# Side-chain replacements in a nanobody against a Streptomycetaceae leucine rich repeat variant

The nanobody covered a mostly helical surface of its target, a leucine rich repeat variant from Streptomycetaceae. There, a tryptophan, a methionine and several leucines lay among charged side chains, next to a loop bearing an aspartate and a proline.

Target sequence: MEEQQPSTSAPTTGCDRSTGPDLRNGLQNDLRNDLRNDPWDDLMDQLLDDPSEEVRRAATLRTRDTAALWRAAEDVPAVRAAAAANPHAPADLLAELADDHDGDVRAAVVRNPACPPGLRHRVAAAHAQAPSPCTPKH

Starting nanobody: QVQLVESGGGLVQPGGSLRLSCAASRSIDDFLVMGWYRQAPGKERESVASHLRSGGTRYADSVKGRFTISRDNAKNTVYLQMNSLKPEDTAVYYCTTVDLATADDSWGQGTQVTVSS

Folding the sequences together gives this model.
Amino acid sequence: MEEQQPSTSAPTTGCDRSTGPDLRNGLQNDLRNDLRNDPWDDLMDQLLDDPSEEVRRAATLRTRDTAALWRAAEDVPAVRAAAAANPHAPADLLAELADDHDGDVRAAVVRNPACPPGLRHRVAAAHAQAPSPCTPKH
Amino acid sequence: QVQLVESGGGLVQPGGSLRLSCAASRSIDDFLVMGWYRQAPGKERESVASHLRSGGTRYADSVKGRFTISRDNAKNTVYLQMNSLKPEDTAVYYCTTVDLATADDSWGQGTQVTVSS
Repeated sequence: MEEQQPSTSAPTTGCDRSTGPDLRNGLQNDLRNDLRNDPWDDLMDQLLDDPSEEVRRAATLRTRDTAALWRAAEDVPAVRAAAAANPHAPADLLAELADDHDGDVRAAVVRNPACPPGLRHRVAAAHAQAPSPCTPKH
Repeated sequence: QVQLVESGGGLVQPGGSLRLSCAASRSIDDFLVMGWYRQAPGKERESVASHLRSGGTRYADSVKGRFTISRDNAKNTVYLQMNSLKPEDTAVYYCTTVDLATADDSWGQGTQVTVSS
């Protein structure tokens, strides 16, 4: 299963058809041929408006629509954290979510491989200066 | 990891009917969506029908009114009832899901549908 993970979302003018699946394994050929074009993209964008936050969270984790990610950044904390975790999140979105009020959202930004190193460093430094962690009351 | 097993494909004359089944290895309430895609030789894969966890259904324009997607939660199975079949419906049909918790997709092995005289 060489699930090639180039989320090589080419620039809007570039569609790389040369990376189509190898015909040596016909069954896997079909599945890998569409890795750059998520077959669920249109549905995921529509599910971002679902009344269930659990559904919006899952759609947000998967969507490749940048405008939709920016809308998700204004949703409830679980959905904002999903936007921060999305591998397609643009750097300016991650910078916005790095200052989020919710700690789980900020942690998701830091864990995102797309997070720029300087932003990750800034968030880590701010976390060290955050108000005392909530100490469990017994 | 979910396993998806499709069945019900075959050869049918134009105007005929087939019912495809997709049995999942765990509760289909765990999925954001279950659906059917198809790929004809030399063509790109296309969405055929989807069943949302919330109950909504979606269909490609080319199959509206002829195909119906449904679920049996007790059997963890999704069905595609295909009526008024046309030669243009000839394709490998794939069952696919998106996991609600992880957003990962899974795909079945595909089942061949051939509509021919």

None of these binders was made or assayed, so all structures and outcomes are predictions. Each round modified the best design so far, called the parent. Residues are numbered sequentially along each chain, not by an antibody scheme.

## 1. L52Y and A101G

In the parent, Leu52 of CDR2 lay against target Leu43 and Leu47, and the backbone of CDR3 Ala101 hydrogen-bonded to target Arg57. With L52Y and A101G, predicted affinity was much lower. No reliable pose emerged, leaving tyrosine's bulk and glycine's flexibility both as possible causes.

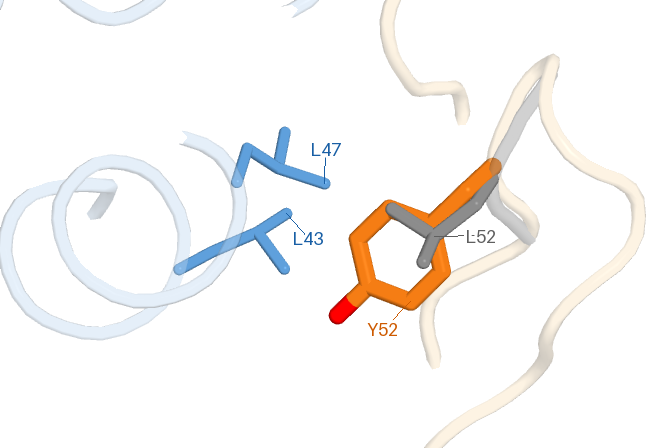
L52Y on the parent's pose, with the old side chain gray, the new one orange, and target Leu43 and Leu47 blue. Each close-up shows one of several predicted models, with close polar atoms joined by dashes; some don't hold up in repeat predictions, and the text doesn't count them.

## 2. T96M and A103S

Both replacements fell in CDR3, where Thr96 touched target Trp40, and Ala103 met target Ala58, Leu61 and Arg62, with a backbone hydrogen bond to the last. The pair was predicted to weaken binding greatly. The complex could not be modelled with confidence, though methionine may have crowded the tryptophan.

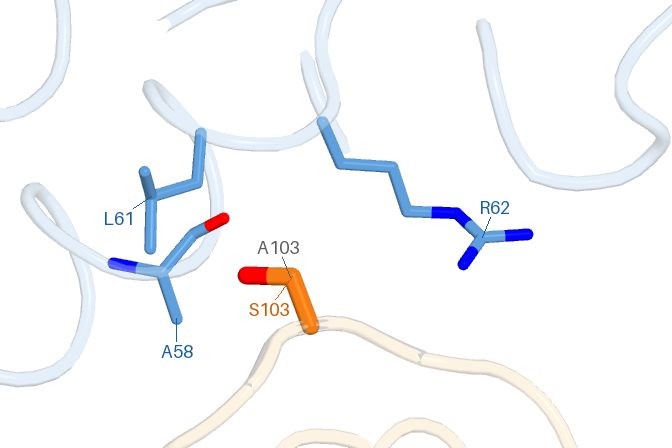
A103S on the parent's pose, beside target Ala58, Leu61 and Arg62.

## 3. T96Y and D105W

Aromatic residues replaced Thr96, which touched target Trp40, and Asp105, which formed a salt bridge with target Arg62. Predicted binding was sharply reduced. No dependable pose showed whether the added bulk or the lost charge was responsible.

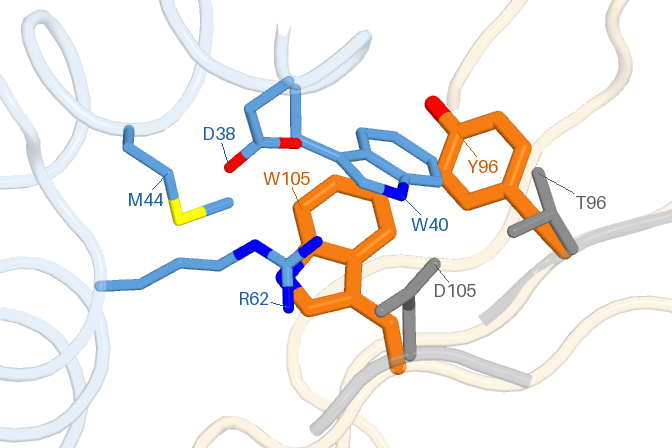
D105W and T96Y on the parent's pose, with target Asp38, Trp40, Met44 and Arg62.

## 4. V98S

Val98 in CDR3 rested against target Trp40. Replacing it with serine was expected to hurt binding. Ser98 kept that contact and hydrogen-bonded to target Arg62, but the pose shifted, bringing binder Asp105 near target Asp38. Repulsion and lost nonpolar surface probably outweighed the new contacts.

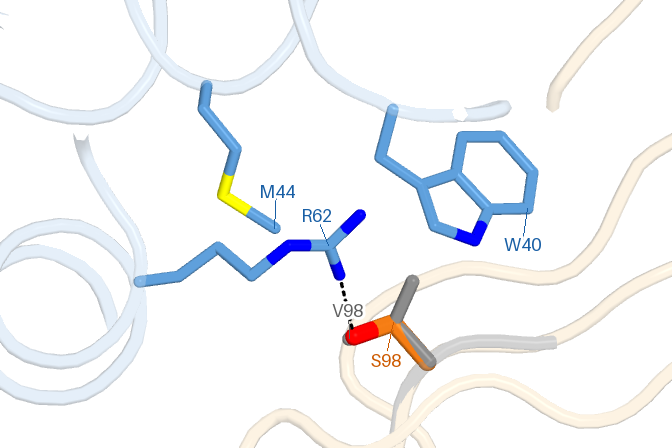
V98S with target Trp40, Met44 and Arg62.

## 5. G35F and R58P

Gly35 in CDR1 only grazed target Trp40, while Arg58 in CDR2 lay on target Leu43 and hydrogen-bonded to Gln46. Together, the replacements were expected to reduce affinity severely. The binder's placement became uncertain; phenylalanine may have lacked room, or proline may have distorted the backbone.

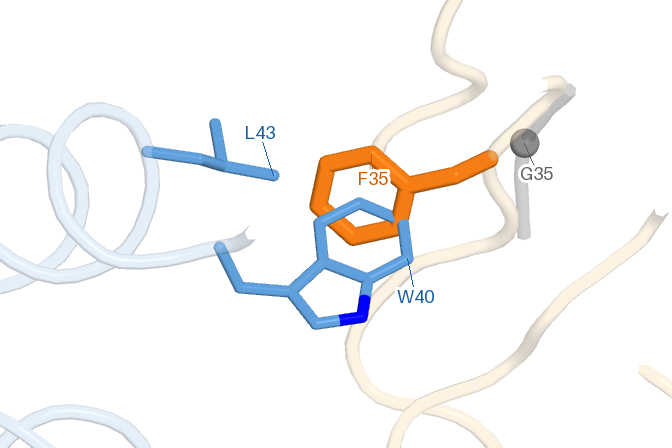
G35F on the parent's pose, near target Trp40 and Leu43.

## 6. L32I and V33Y

In CDR1, Leu32 contacted target Met44, Leu47 and Val55, and Val33 contacted target Trp40 and Leu43. Predicted affinity was far lower after both were replaced. Crowding by tyrosine was plausible, but the model was too uncertain to show it.

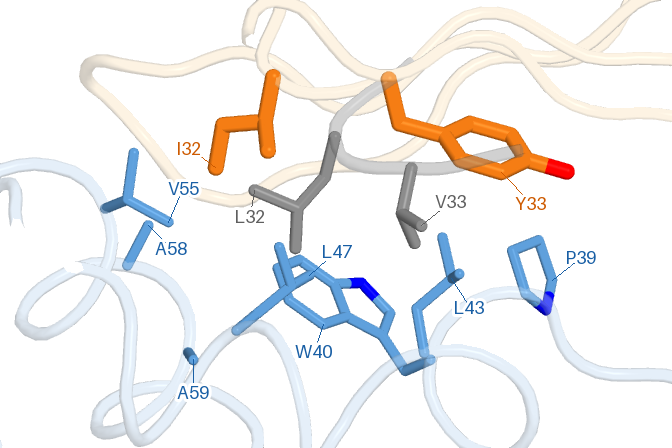
L32I and V33Y among target residues including Trp40, Leu43, Leu47 and Val55.

## 7. S54F and V98S

This round paired a replacement of CDR2 Ser54, which had no consistent target contact, with V98S beside target Trp40. The combination was predicted to weaken binding. Phe54 reached target Glu54 and Val55, and Ser98 again bonded to target Arg62, with binder Asp105 near target Asp38. The added packing apparently did not offset the serine's cost.

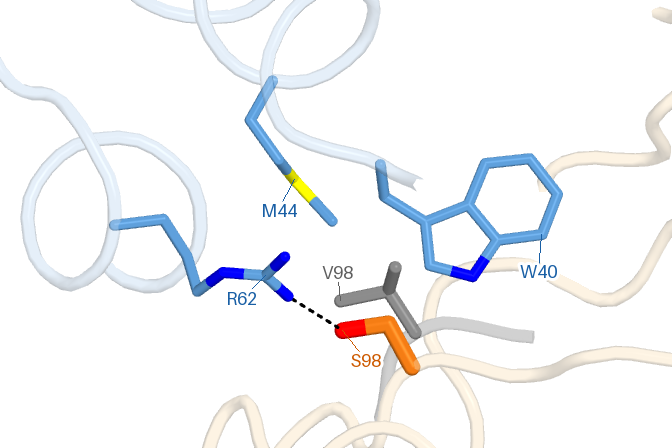
V98S beside target Trp40, Met44 and Arg62.

## 8. G35D and S50N

Binder Gly35 and Ser50 each made only marginal contact with target Trp40. Exchanging them for aspartate and asparagine was expected to hurt binding badly. No credible pose resulted, perhaps because a charge was costly to bury beside the tryptophan.

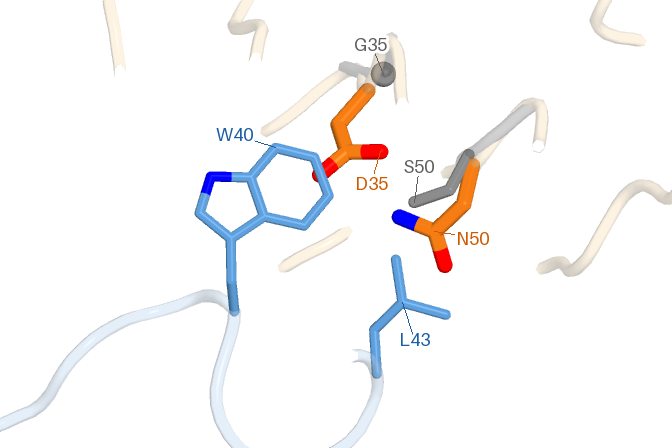
S50N and G35D on the parent's pose, with target Trp40 and Leu43.

## 9. L32E

Glutamate replaced Leu32, which sat against target Met44, Leu47 and Val55. This single replacement left predicted binding greatly reduced. Its contacts could not be assigned reliably, but a carboxylate probably suited that hydrophobic patch poorly.

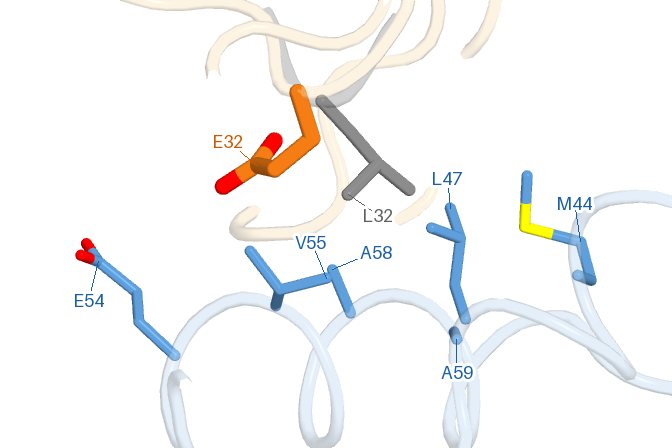
L32E on the parent's pose, near target Met44, Leu47, Glu54 and Val55.

## 10. V33G and R58Y

Val33 touched target Trp40 and Leu43, and Arg58 engaged target Leu43 and Gln46. With glycine and tyrosine in their places, predicted binding was essentially unchanged, and the starting design remained the parent.

Gly33 scarcely reached target Trp40, whereas Tyr58 met target Leu43 and hydrogen-bonded to Asp42. In the shifted pose, binder Glu44 gained a salt bridge to target Arg36, and binder Tyr37 lost its hydrogen bond to target Pro39. Gains and losses seemed to cancel.

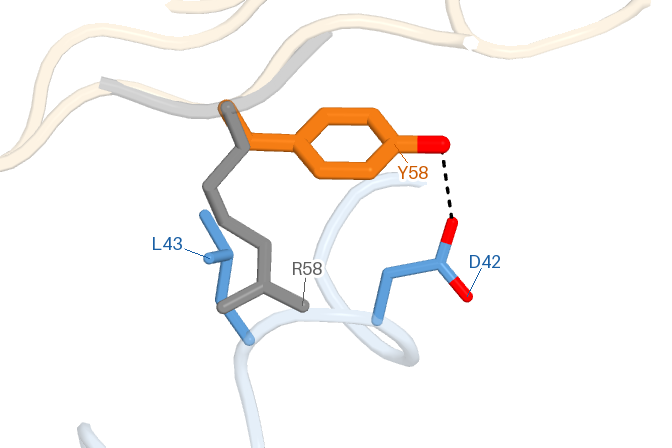
R58Y with target Asp42 and Leu43.

## 11. T96S

T96S removed one methyl group from a side chain lying against target Trp40. It was expected to enhance affinity, and the variant became the parent. Ser96 kept the contact and added a hydrogen bond to the tryptophan, while a shift in pose brought binder Val98 onto target Met44. The smaller residue likely let its hydroxyl approach the indole NH more favorably.

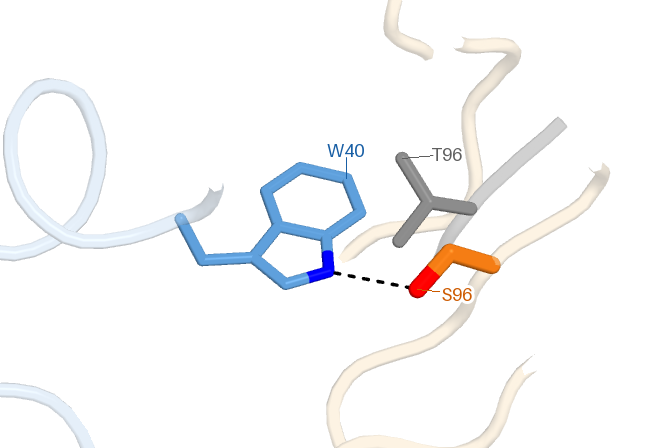
T96S beside target Trp40.

## 12. R58K and L100H

In the Ser96 parent, Arg58 contacted target Leu43 and Gln46, and CDR3 Leu100 leaned on target Glu54. The two replacements gave lower predicted affinity. Lys58 preserved arginine's contacts and His100 added a hydrogen bond to target Glu54, although binder Leu32 left target Leu47. These changes did not clearly explain the result.

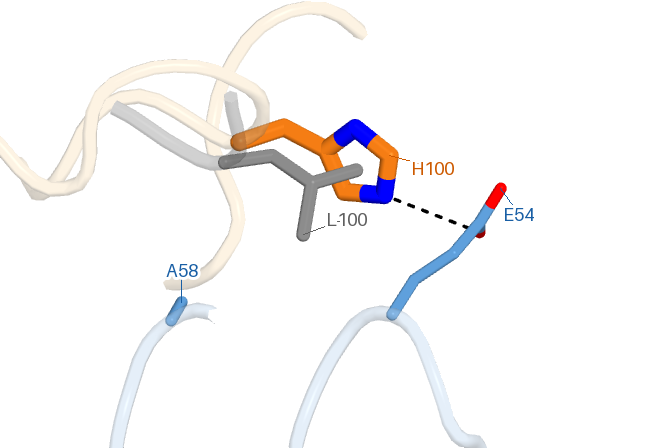
L100H with target Glu54 and Ala58.

## 13. G35E and A103I

Larger residues replaced Gly35, at the fringe of target Trp40, and Ala103, against target Ala58, Leu61 and Arg62. Binding was predicted to weaken greatly. Ile103 retained alanine's contacts, and Glu35 only brushed target Trp40 and Leu43. However, binder Tyr37 lost its packing against target Pro39 and Trp40, and binder Leu32 left target Met44. Either replacement could have displaced the binder.

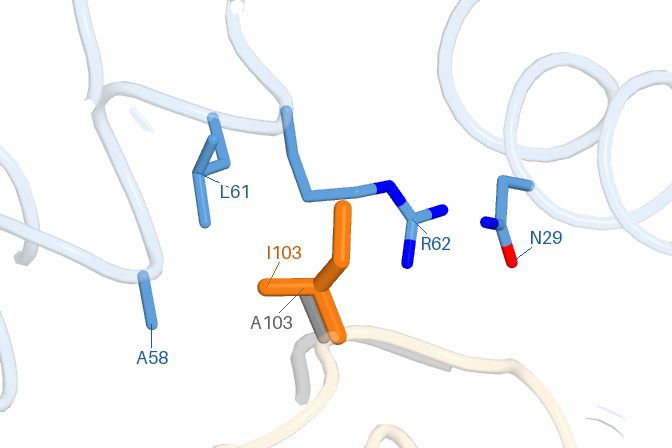
A103I with target Asn29, Ala58, Leu61 and Arg62.

## 14. L32V and L100I

Beta-branched residues replaced Leu32, which touched target Met44, Leu47 and Val55, and Leu100, which touched target Glu54. Predicted binding was improved, and both were carried forward with T96S. As the pose adjusted, Val32 kept only target Met44, while Ile100 stayed on target Glu54 and gained a backbone hydrogen bond to Arg57. CDR3 may have seated better, but neither replacement could be credited alone.

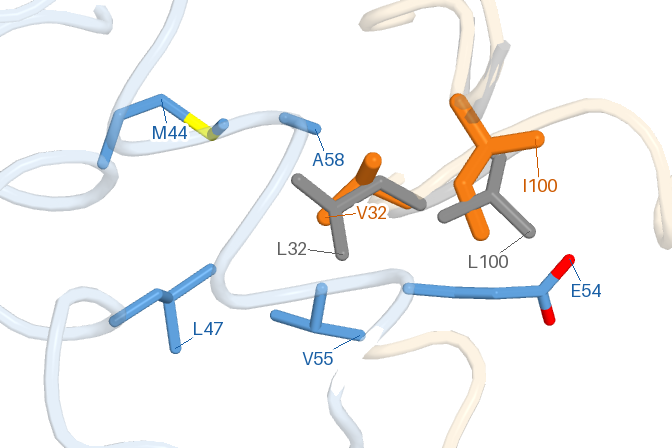
L32V and L100I with target Met44, Leu47, Glu54, Val55 and Ala58.

## 15. L52K

In the new parent, Leu52 rested on target Leu47. Lysine there was expected to reduce affinity and was not kept. Lys52 maintained the contact and formed a salt bridge with target Asp50. That charge pair was probably worth less than leucine's hydrophobic fit.

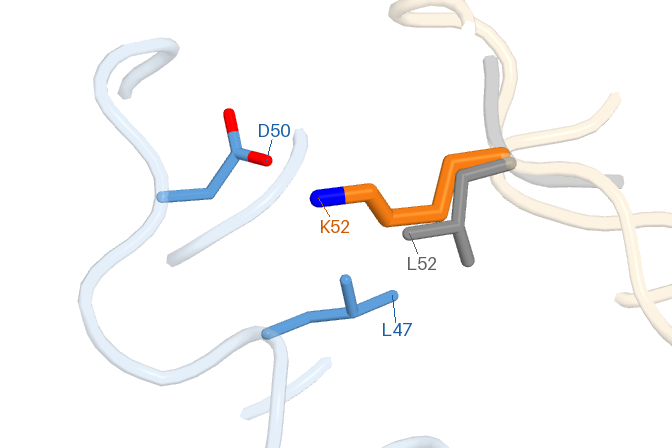
L52K with target Leu47 and Asp50.

## 16. A101P and T102I

Ala101 bonded through its backbone to target Arg57, and neighboring Thr102 lightly touched target Leu61. Predicted affinity was much lower with proline and isoleucine. Both contacts persisted, but the pose moved and binder Ser50 no longer packed against target Trp40. The contacts did not account for so large an effect, although proline may have strained CDR3.

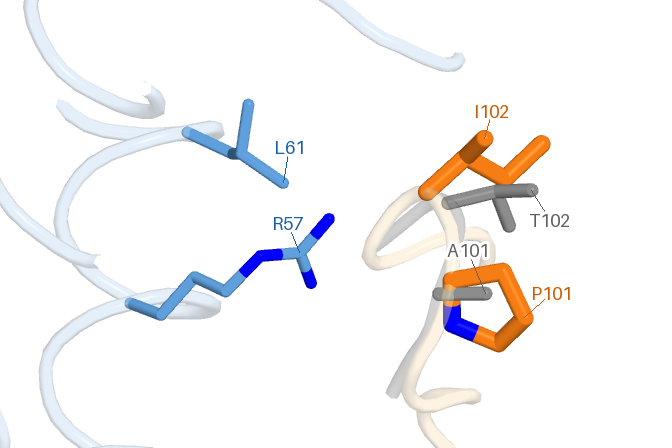
A101P and T102I with target Arg57 and Leu61.

## The final design and the target's preferences

The best design came from round 14 and carried L32V, T96S and L100I. Its interface was confidently modelled, and its predicted affinity was far higher than that of the start.

Final nanobody: QVQLVESGGGLVQPGGSLRLSCAASRSIDDFVVMGWYRQAPGKERESVASHLRSGGTRYADSVKGRFTISRDNAKNTVYLQMNSLKPEDTAVYYCSTVDIATADDSWGQGTQVTVSS

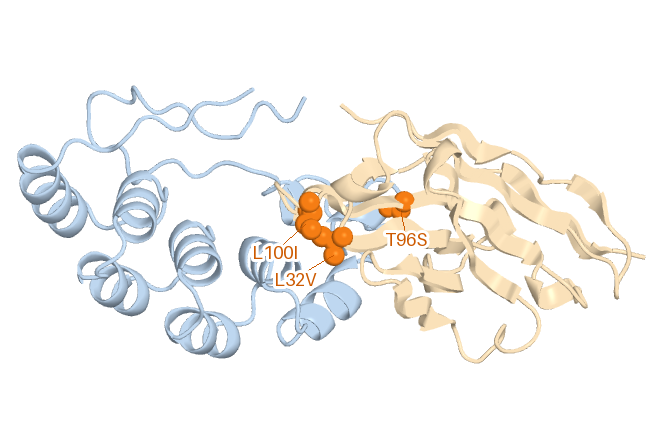
The final complex, with the target pale blue, the binder pale orange and the side chains that differ from the start as orange spheres.

The predictions favored a binder that surrounded target Trp40, using Val33, Tyr37, Ser50, a small hydrogen-bonding serine at 96 and a nonpolar valine at 98. Aliphatic residues at binder positions 32 and 52 suited target Met44 and Leu47, and framework Tyr37 and Trp107 covered target Pro39.

Polar contacts completed the site. The backbones of binder Ile100 and Ala101 bonded to target Arg57, and that of Ala103 to target Arg62. Binder Arg53 paired with target Glu54, and binder Arg58 with target Gln46.

The predictions disfavored glutamate at binder position 32, lysine at 52 and serine at 98. Every variant that replaced Gly35, enlarged residue 96, or altered Ala101 or Ala103 also fared much worse, although each carried a second replacement. Overall, the models preferred compact side chains and intact hydrophobic contacts to polar bonds gained at their expense.